User: The target is a DUF4351 domain-containing protein from Clostridiaceae.

Target sequence: MTEVGKMIRDDGVREGMEKGIEKGIEKGIEKGIEKGKAELLVKQLTKKFGNLSEEYENKIMKLSDRVLDIISIDIFELESLDELDKYF

Starting nanobody, numbered sequentially: EVQLVESGGGVVQPGGSLRLSCAASGSSIDLFVMYWYRQAAGIERELIATIGYLGNATYVDSVKGRFTISRDNSENTMYLQMNSLRAEDTGLYYCAANISPFSKRGIYWGQGTLVTVSS

Reply: All structures and binding effects here are computed rather than measured, and may be mistaken.

User: The first trial gives the nanobody isoleucine in place of Asn56 and proline in place of Lys104. What happens?

Reply: Asn56, in CDR2, rests against the target's Phe88 and shares a backbone hydrogen bond with it, while Lys104, in CDR3, has no steady contact. Predicted affinity falls sharply, and no reliable binding pose emerges, so neither swap can be singled out.

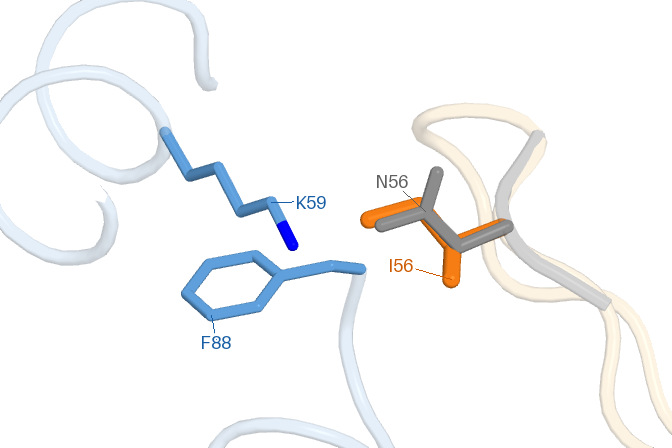
Isoleucine (orange) in place of Asn56 (gray), overlaid on the earlier pose, with target Lys59 and Phe88 in blue. In every panel, a dashed line is a polar contact in that particular model; the description keeps to bonds found in a majority of the models.

User: What about tryptophan in place of Tyr53 and valine in place of Pro101?

Reply: Tyr53, in CDR2, packs against target Val67 and Tyr87, and Pro101, in CDR3, against Lys86 and Tyr87. The modelled interface deteriorates, leaving the pose uncertain. Tryptophan may be too bulky, or losing proline may loosen the loop.

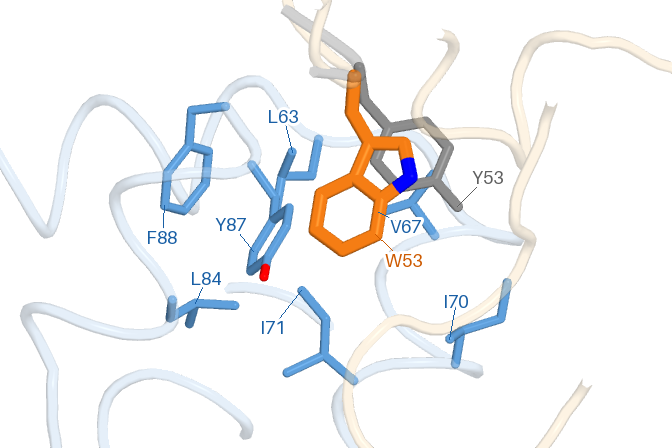
Tryptophan in place of Tyr53, with target Val67, Tyr87 and Phe88.

User: And tryptophan in place of Leu31 with glutamate in place of Val33?

Reply: In CDR1, Leu31 lies against target Arg66, and Val33 grazes target Lys86. This is a much poorer predicted binder. It cannot be placed with confidence, so there are no contacts to explain why.

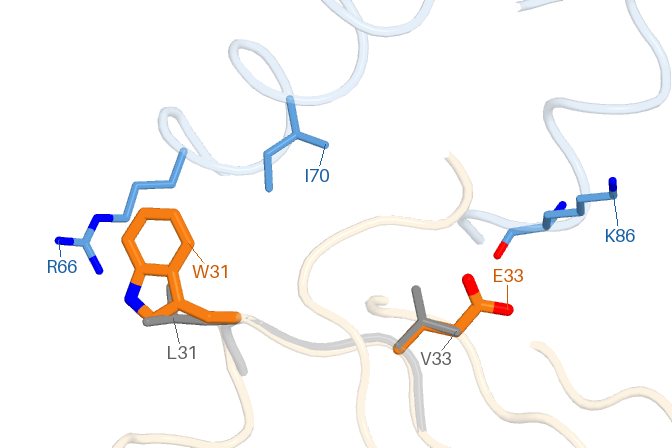
Tryptophan and glutamate in place of Leu31 and Val33, overlaid on the earlier pose, with target Arg66, Ile70 and Lys86.

User: How does glycine in place of Leu31 fare with aspartate in place of Ser100?

Reply: Leu31 contacts target Arg66, and Ser100, in CDR3, hydrogen-bonds to target Asp74. Predicted affinity is about the same, and the starting design stays. Gly31 only brushes Arg66, while Asp100 meets target Ile70 but brings its negative charge near Asp74. The added packing may offset the costs.

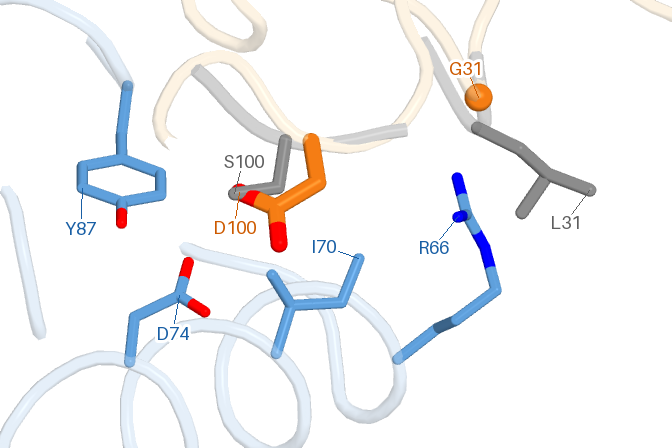
Glycine and aspartate in place of Leu31 and Ser100, with target Arg66, Ile70 and Asp74.

User: What comes of methionine in place of Gly52 and tyrosine in place of Phe102?

Reply: Gly52, in CDR2, skims target Tyr87 and Phe88. Phe102, in CDR3, lies across target Asp74, Glu77, Leu78, Glu83 and Tyr87. The predicted effect is negative, with no dependable pose. Both swaps add bulk, so crowding is possible.

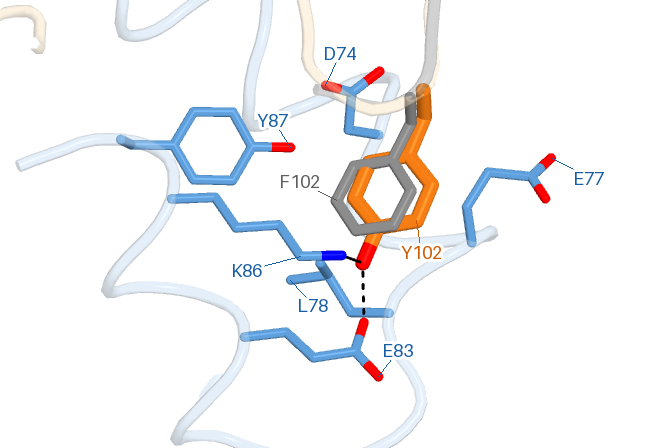
Tyrosine in place of Phe102, with target Asp74, Glu77 and Glu83.

User: Suppose the swaps are leucine in place of Ile99 and arginine in place of Ser100?

Reply: In CDR3, Ile99 rests on target Ile70, and Ser100 bonds to target Asp74. The modelled interaction gets weaker, and the pose is doubtful. Arginine complements aspartate in charge, but may not fit where serine does.

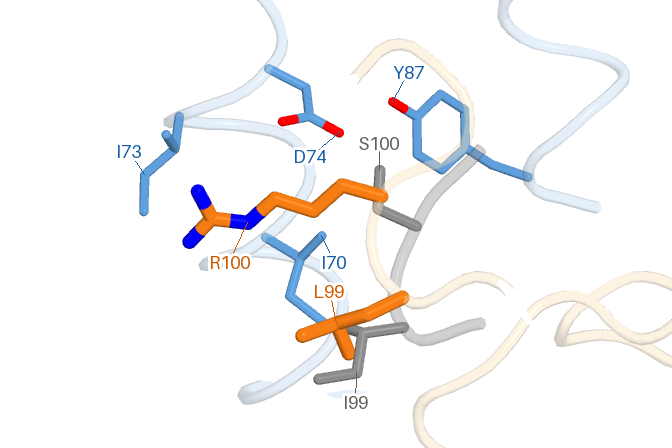
Leucine and arginine in place of Ile99 and Ser100, with target Ile70 and Asp74.

User: What about aspartate in place of Leu31 and leucine in place of Phe102?

Reply: Leu31 touches target Arg66, and Phe102 covers the target's acidic patch of Asp74, Glu77 and Glu83. Predicted affinity rises sharply, making this the best design so far. Asp31 forms a salt bridge with Arg66, while Leu102 packs against just Asp74 and Glu77. The charge pairing, the removal of an aromatic ring from acidic surroundings, or both could be responsible.

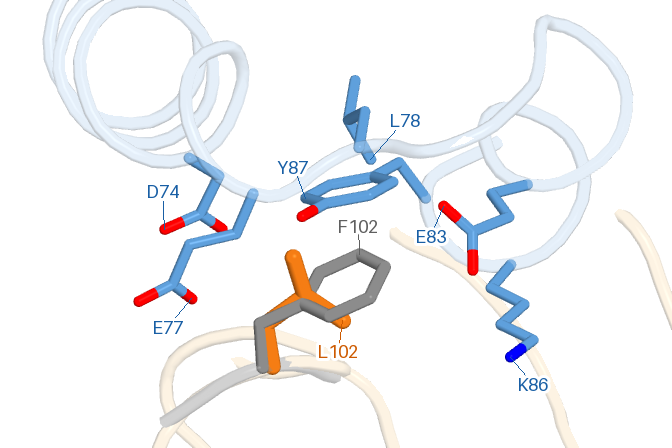
Leucine in place of Phe102, with target Asp74, Glu77 and Glu83.

User: On that design, what do arginine in place of Gly52 and histidine in place of Tyr53 do?

Reply: Gly52 lightly touches target Lys86, Tyr87 and Phe88. Tyr53 packs against target Val67 and Tyr87, with backbone bonds to Tyr87 and Phe88. The modelled interface deteriorates. Arg52 contacts Lys86 and Phe88, and His53 keeps the packing, but binder residues 53, 55 and 56 lose their backbone bonds to Phe88. Binder Asn56 also loses its bond to target Asp85, suggesting that CDR2 has shifted.

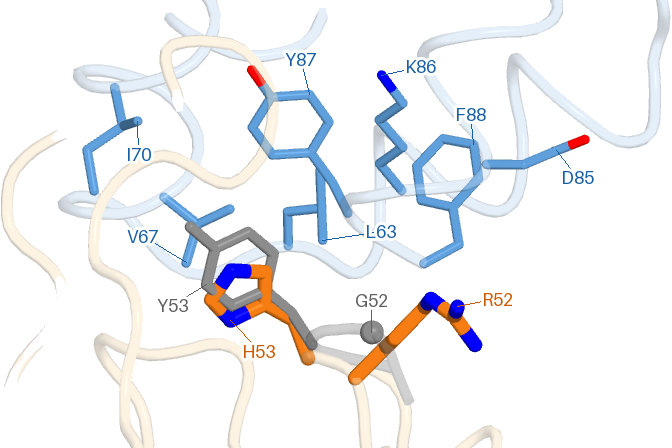
Arginine and histidine in place of Gly52 and Tyr53, with target Val67, Lys86, Tyr87 and Phe88.

User: And proline in place of Ile99 with arginine in place of Leu102?

Reply: Here Ile99 only grazes target Ile70, while Leu102 meets target Asp74 and Glu77. The predicted effect is roughly neutral, and neither swap is kept. Pro99 also grazes Ile70, and Arg102 adds salt bridges to target Glu77 and Glu83. Proline may cancel a benefit, or the bridges may barely repay the cost of shedding water.

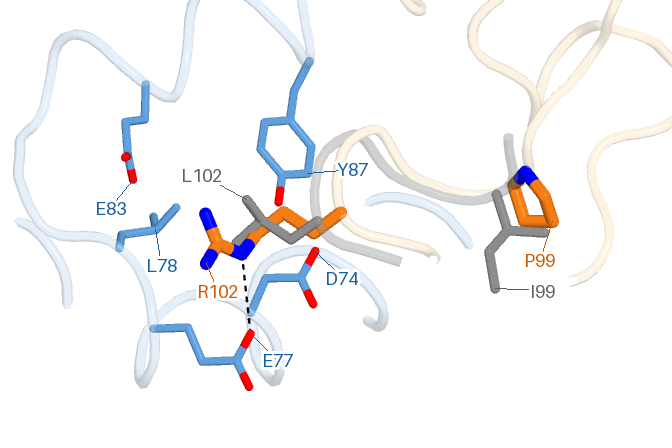
Proline and arginine in place of Ile99 and Leu102, with target Asp74, Glu77 and Glu83.

User: How about glutamate in place of Asp31 and lysine in place of Leu102?

Reply: Asp31 has the salt bridge to target Arg66, and Leu102 sits against target Asp74 and Glu77. The modelled interaction gets stronger, and both swaps carry forward. Glu31 touches Arg66 without the bridge. Lys102 retains leucine's contacts, hydrogen-bonds to the Glu77 backbone and forms a salt bridge with target Glu83. Lysine seems the likelier contributor, though the trial does not isolate it.

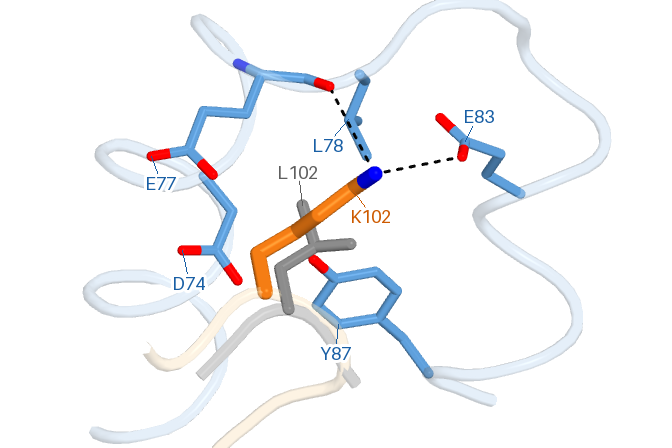
Lysine in place of Leu102, with target Asp74, Glu77 and Glu83.

User: What follows from phenylalanine in place of Ile99 and leucine in place of Lys102?

Reply: Ile99 packs against target Ile70, and Lys102 bonds to target Glu77 and Glu83. Predicted affinity falls. Phe99 scarcely reaches Ile70, and Leu102 touches the acidic patch without lysine's polar bonds. Either loss could matter.

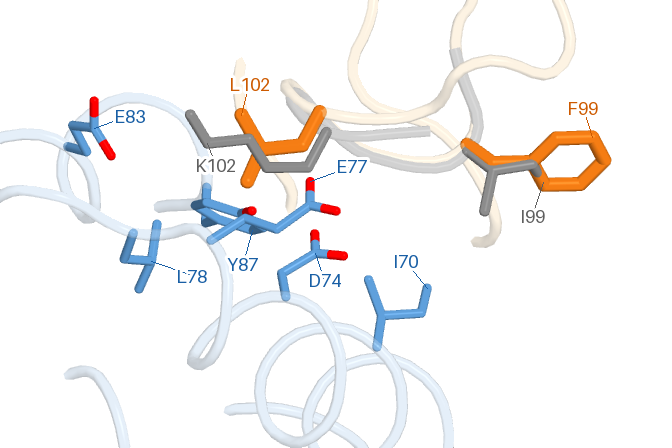
Phenylalanine and leucine in place of Ile99 and Lys102, with target Ile70, Glu77 and Glu83.

User: What about glycine in place of Asn98 and aspartate in place of Ser103?

Reply: Neither CDR3 residue has a steady target contact. The modelled interface improves, and this becomes the best design so far. The new residues make no steady contact either, though binder Thr50 now meets target Lys86. A change in loop shape is possible, but contacts at the swapped positions do not explain the gain.

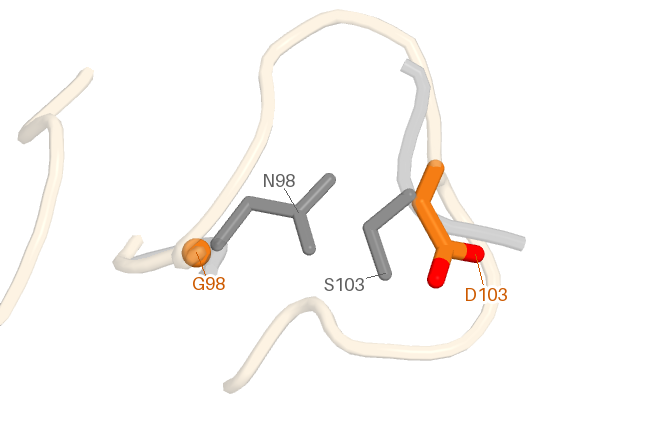
Glycine and aspartate in place of Asn98 and Ser103, with no target residue near enough to draw.

User: From there, how does tryptophan in place of Val33 fare with isoleucine in place of Tyr53?

Reply: Val33 brushes target Lys86 and Tyr87, while Tyr53 lies against Val67 and Tyr87. The predicted effect is strongly negative. Trp33 now packs against target Val67, Ile70 and Tyr87, and Ile53 keeps only a backbone bond to Phe88. New polar bonds form, but binder Thr50, Thr58 and Ile99 lose their packing. The large ring may push the nanobody into a less favorable position.

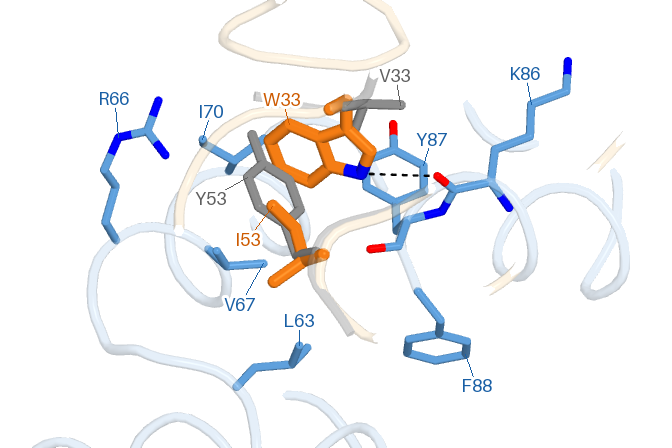
Tryptophan and isoleucine in place of Val33 and Tyr53, with target Val67, Ile70 and Tyr87.

User: And alanine in place of Glu31 with tyrosine in place of Ile99?

Reply: At this stage Glu31 bonds to target Arg66 through its own backbone, and Ile99 rests on target Ile70. Predicted affinity is essentially unchanged, so the swaps are dropped. Ala31 keeps the backbone bond, which needs no acidic side chain, and Tyr99 only skims Arg66 and Ile70. Both positions appear fairly tolerant.

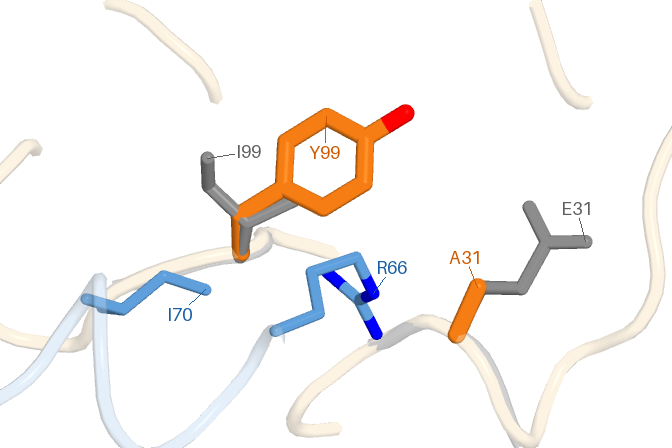
Alanine and tyrosine in place of Glu31 and Ile99, with target Arg66 and Ile70.

User: What happens with alanine in place of Gly52 and phenylalanine in place of Lys102?

Reply: Gly52 grazes target Lys86, Tyr87 and Phe88, and Lys102 bonds to target Glu77 and Glu83. The variant is a poorer predicted binder. Ala52 presses on Tyr87 and Phe88, Phe102 covers the acidic patch without those bonds, and binder Thr50 and Thr58 lose their packing. Crowding or lost charge pairing could explain it.

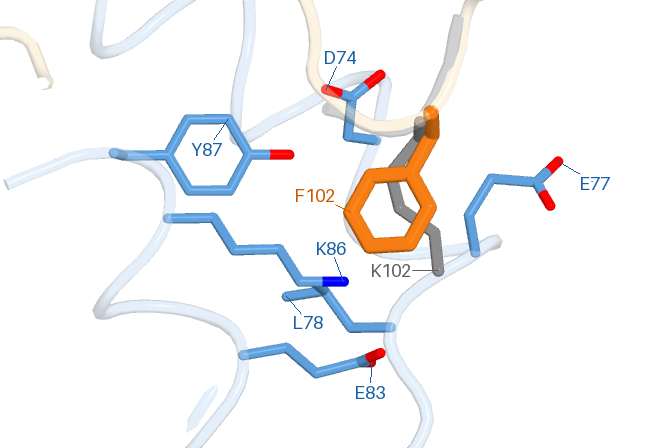
Phenylalanine in place of Lys102, with target Asp74, Glu77, Glu83 and Tyr87.

User: How about aspartate in place of both Leu54 and Asn56?

Reply: Leu54, in CDR2, nestles among target Lys59, Lys62, Leu63 and Phe88, and Asn56 bonds to the backbones of target Asp85 and Phe88. The modelled interaction gets far weaker, with no trustworthy pose. Despite the lysines, this site may need nonpolar packing that aspartate cannot supply.

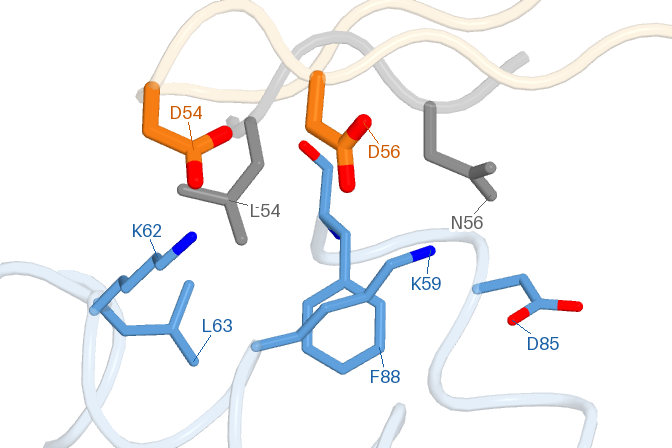
Aspartates in place of Leu54 and Asn56, with target Lys59, Lys62, Leu63, Asp85 and Phe88.

User: And tyrosine in place of Val33 with lysine in place of Tyr53?

Reply: Val33 has glancing contact with target Lys86 and Tyr87, and Tyr53 packs against Val67 and Tyr87. Predicted affinity falls steeply, and the pose is unresolved. Extra bulk at binder position 33 or loss of the tyrosine's fit at 53 may be the cause.

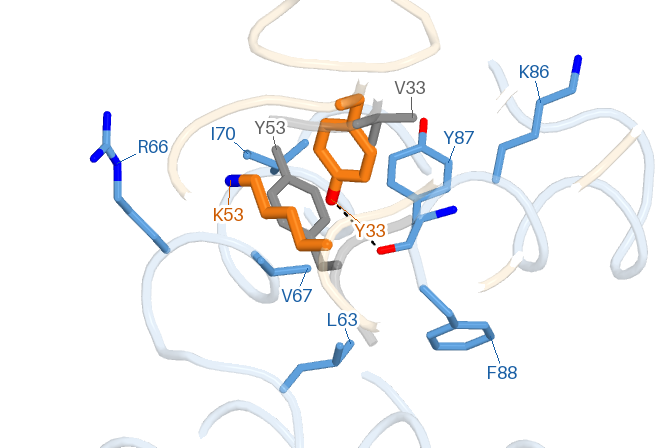
Tyrosine and lysine in place of Val33 and Tyr53, with target Val67, Lys86 and Tyr87.

User: Which design is best overall?

Reply: It is the one carrying Glu31, Gly98, Lys102 and Asp103, a far better predicted binder than the start, with a confidently modelled interface.

Final sequence: EVQLVESGGGVVQPGGSLRLSCAASGSSIDEFVMYWYRQAAGIERELIATIGYLGNATYVDSVKGRFTISRDNSENTMYLQMNSLRAEDTGLYYCAAGISPKDKRGIYWGQGTLVTVSS

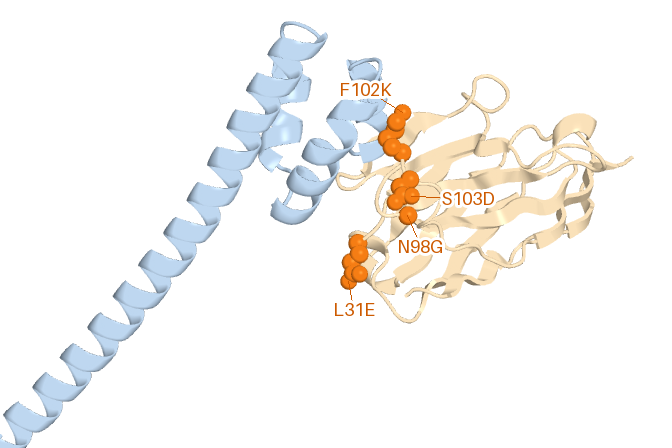
The final complex, with the target pale blue, the nanobody pale orange and the side chains that differ from the start as orange spheres.

User: What does this target want from a binder?

Reply: The predictions favor an intact CDR2, with binder residues 53 to 56 bonding backbone to backbone with target Phe88. They favor tyrosine at 53 against target Val67 and Tyr87, nonpolar leucine at 54 beside target Leu63, and asparagine at 56 reaching the target's Asp85 backbone.

In CDR3, they favor lysine at 102 facing the target's acidic patch, a small hydrogen-bonding residue at 100 for target Asp74, and proline at 101 against target Lys86 and Tyr87. Binder Gly98 and Asp103 are favored as a pair, for unclear reasons. Positions 31 and 99 look more permissive, though an acidic residue at 31 is a reasonable partner for target Arg66.

The predictions disfavor designs that enlarge binder Gly52 or Val33, replace Tyr53, put aspartates at 54 and 56, or carry an aromatic ring at 102. Because every trial pairs its swaps, these single-position preferences remain inferences.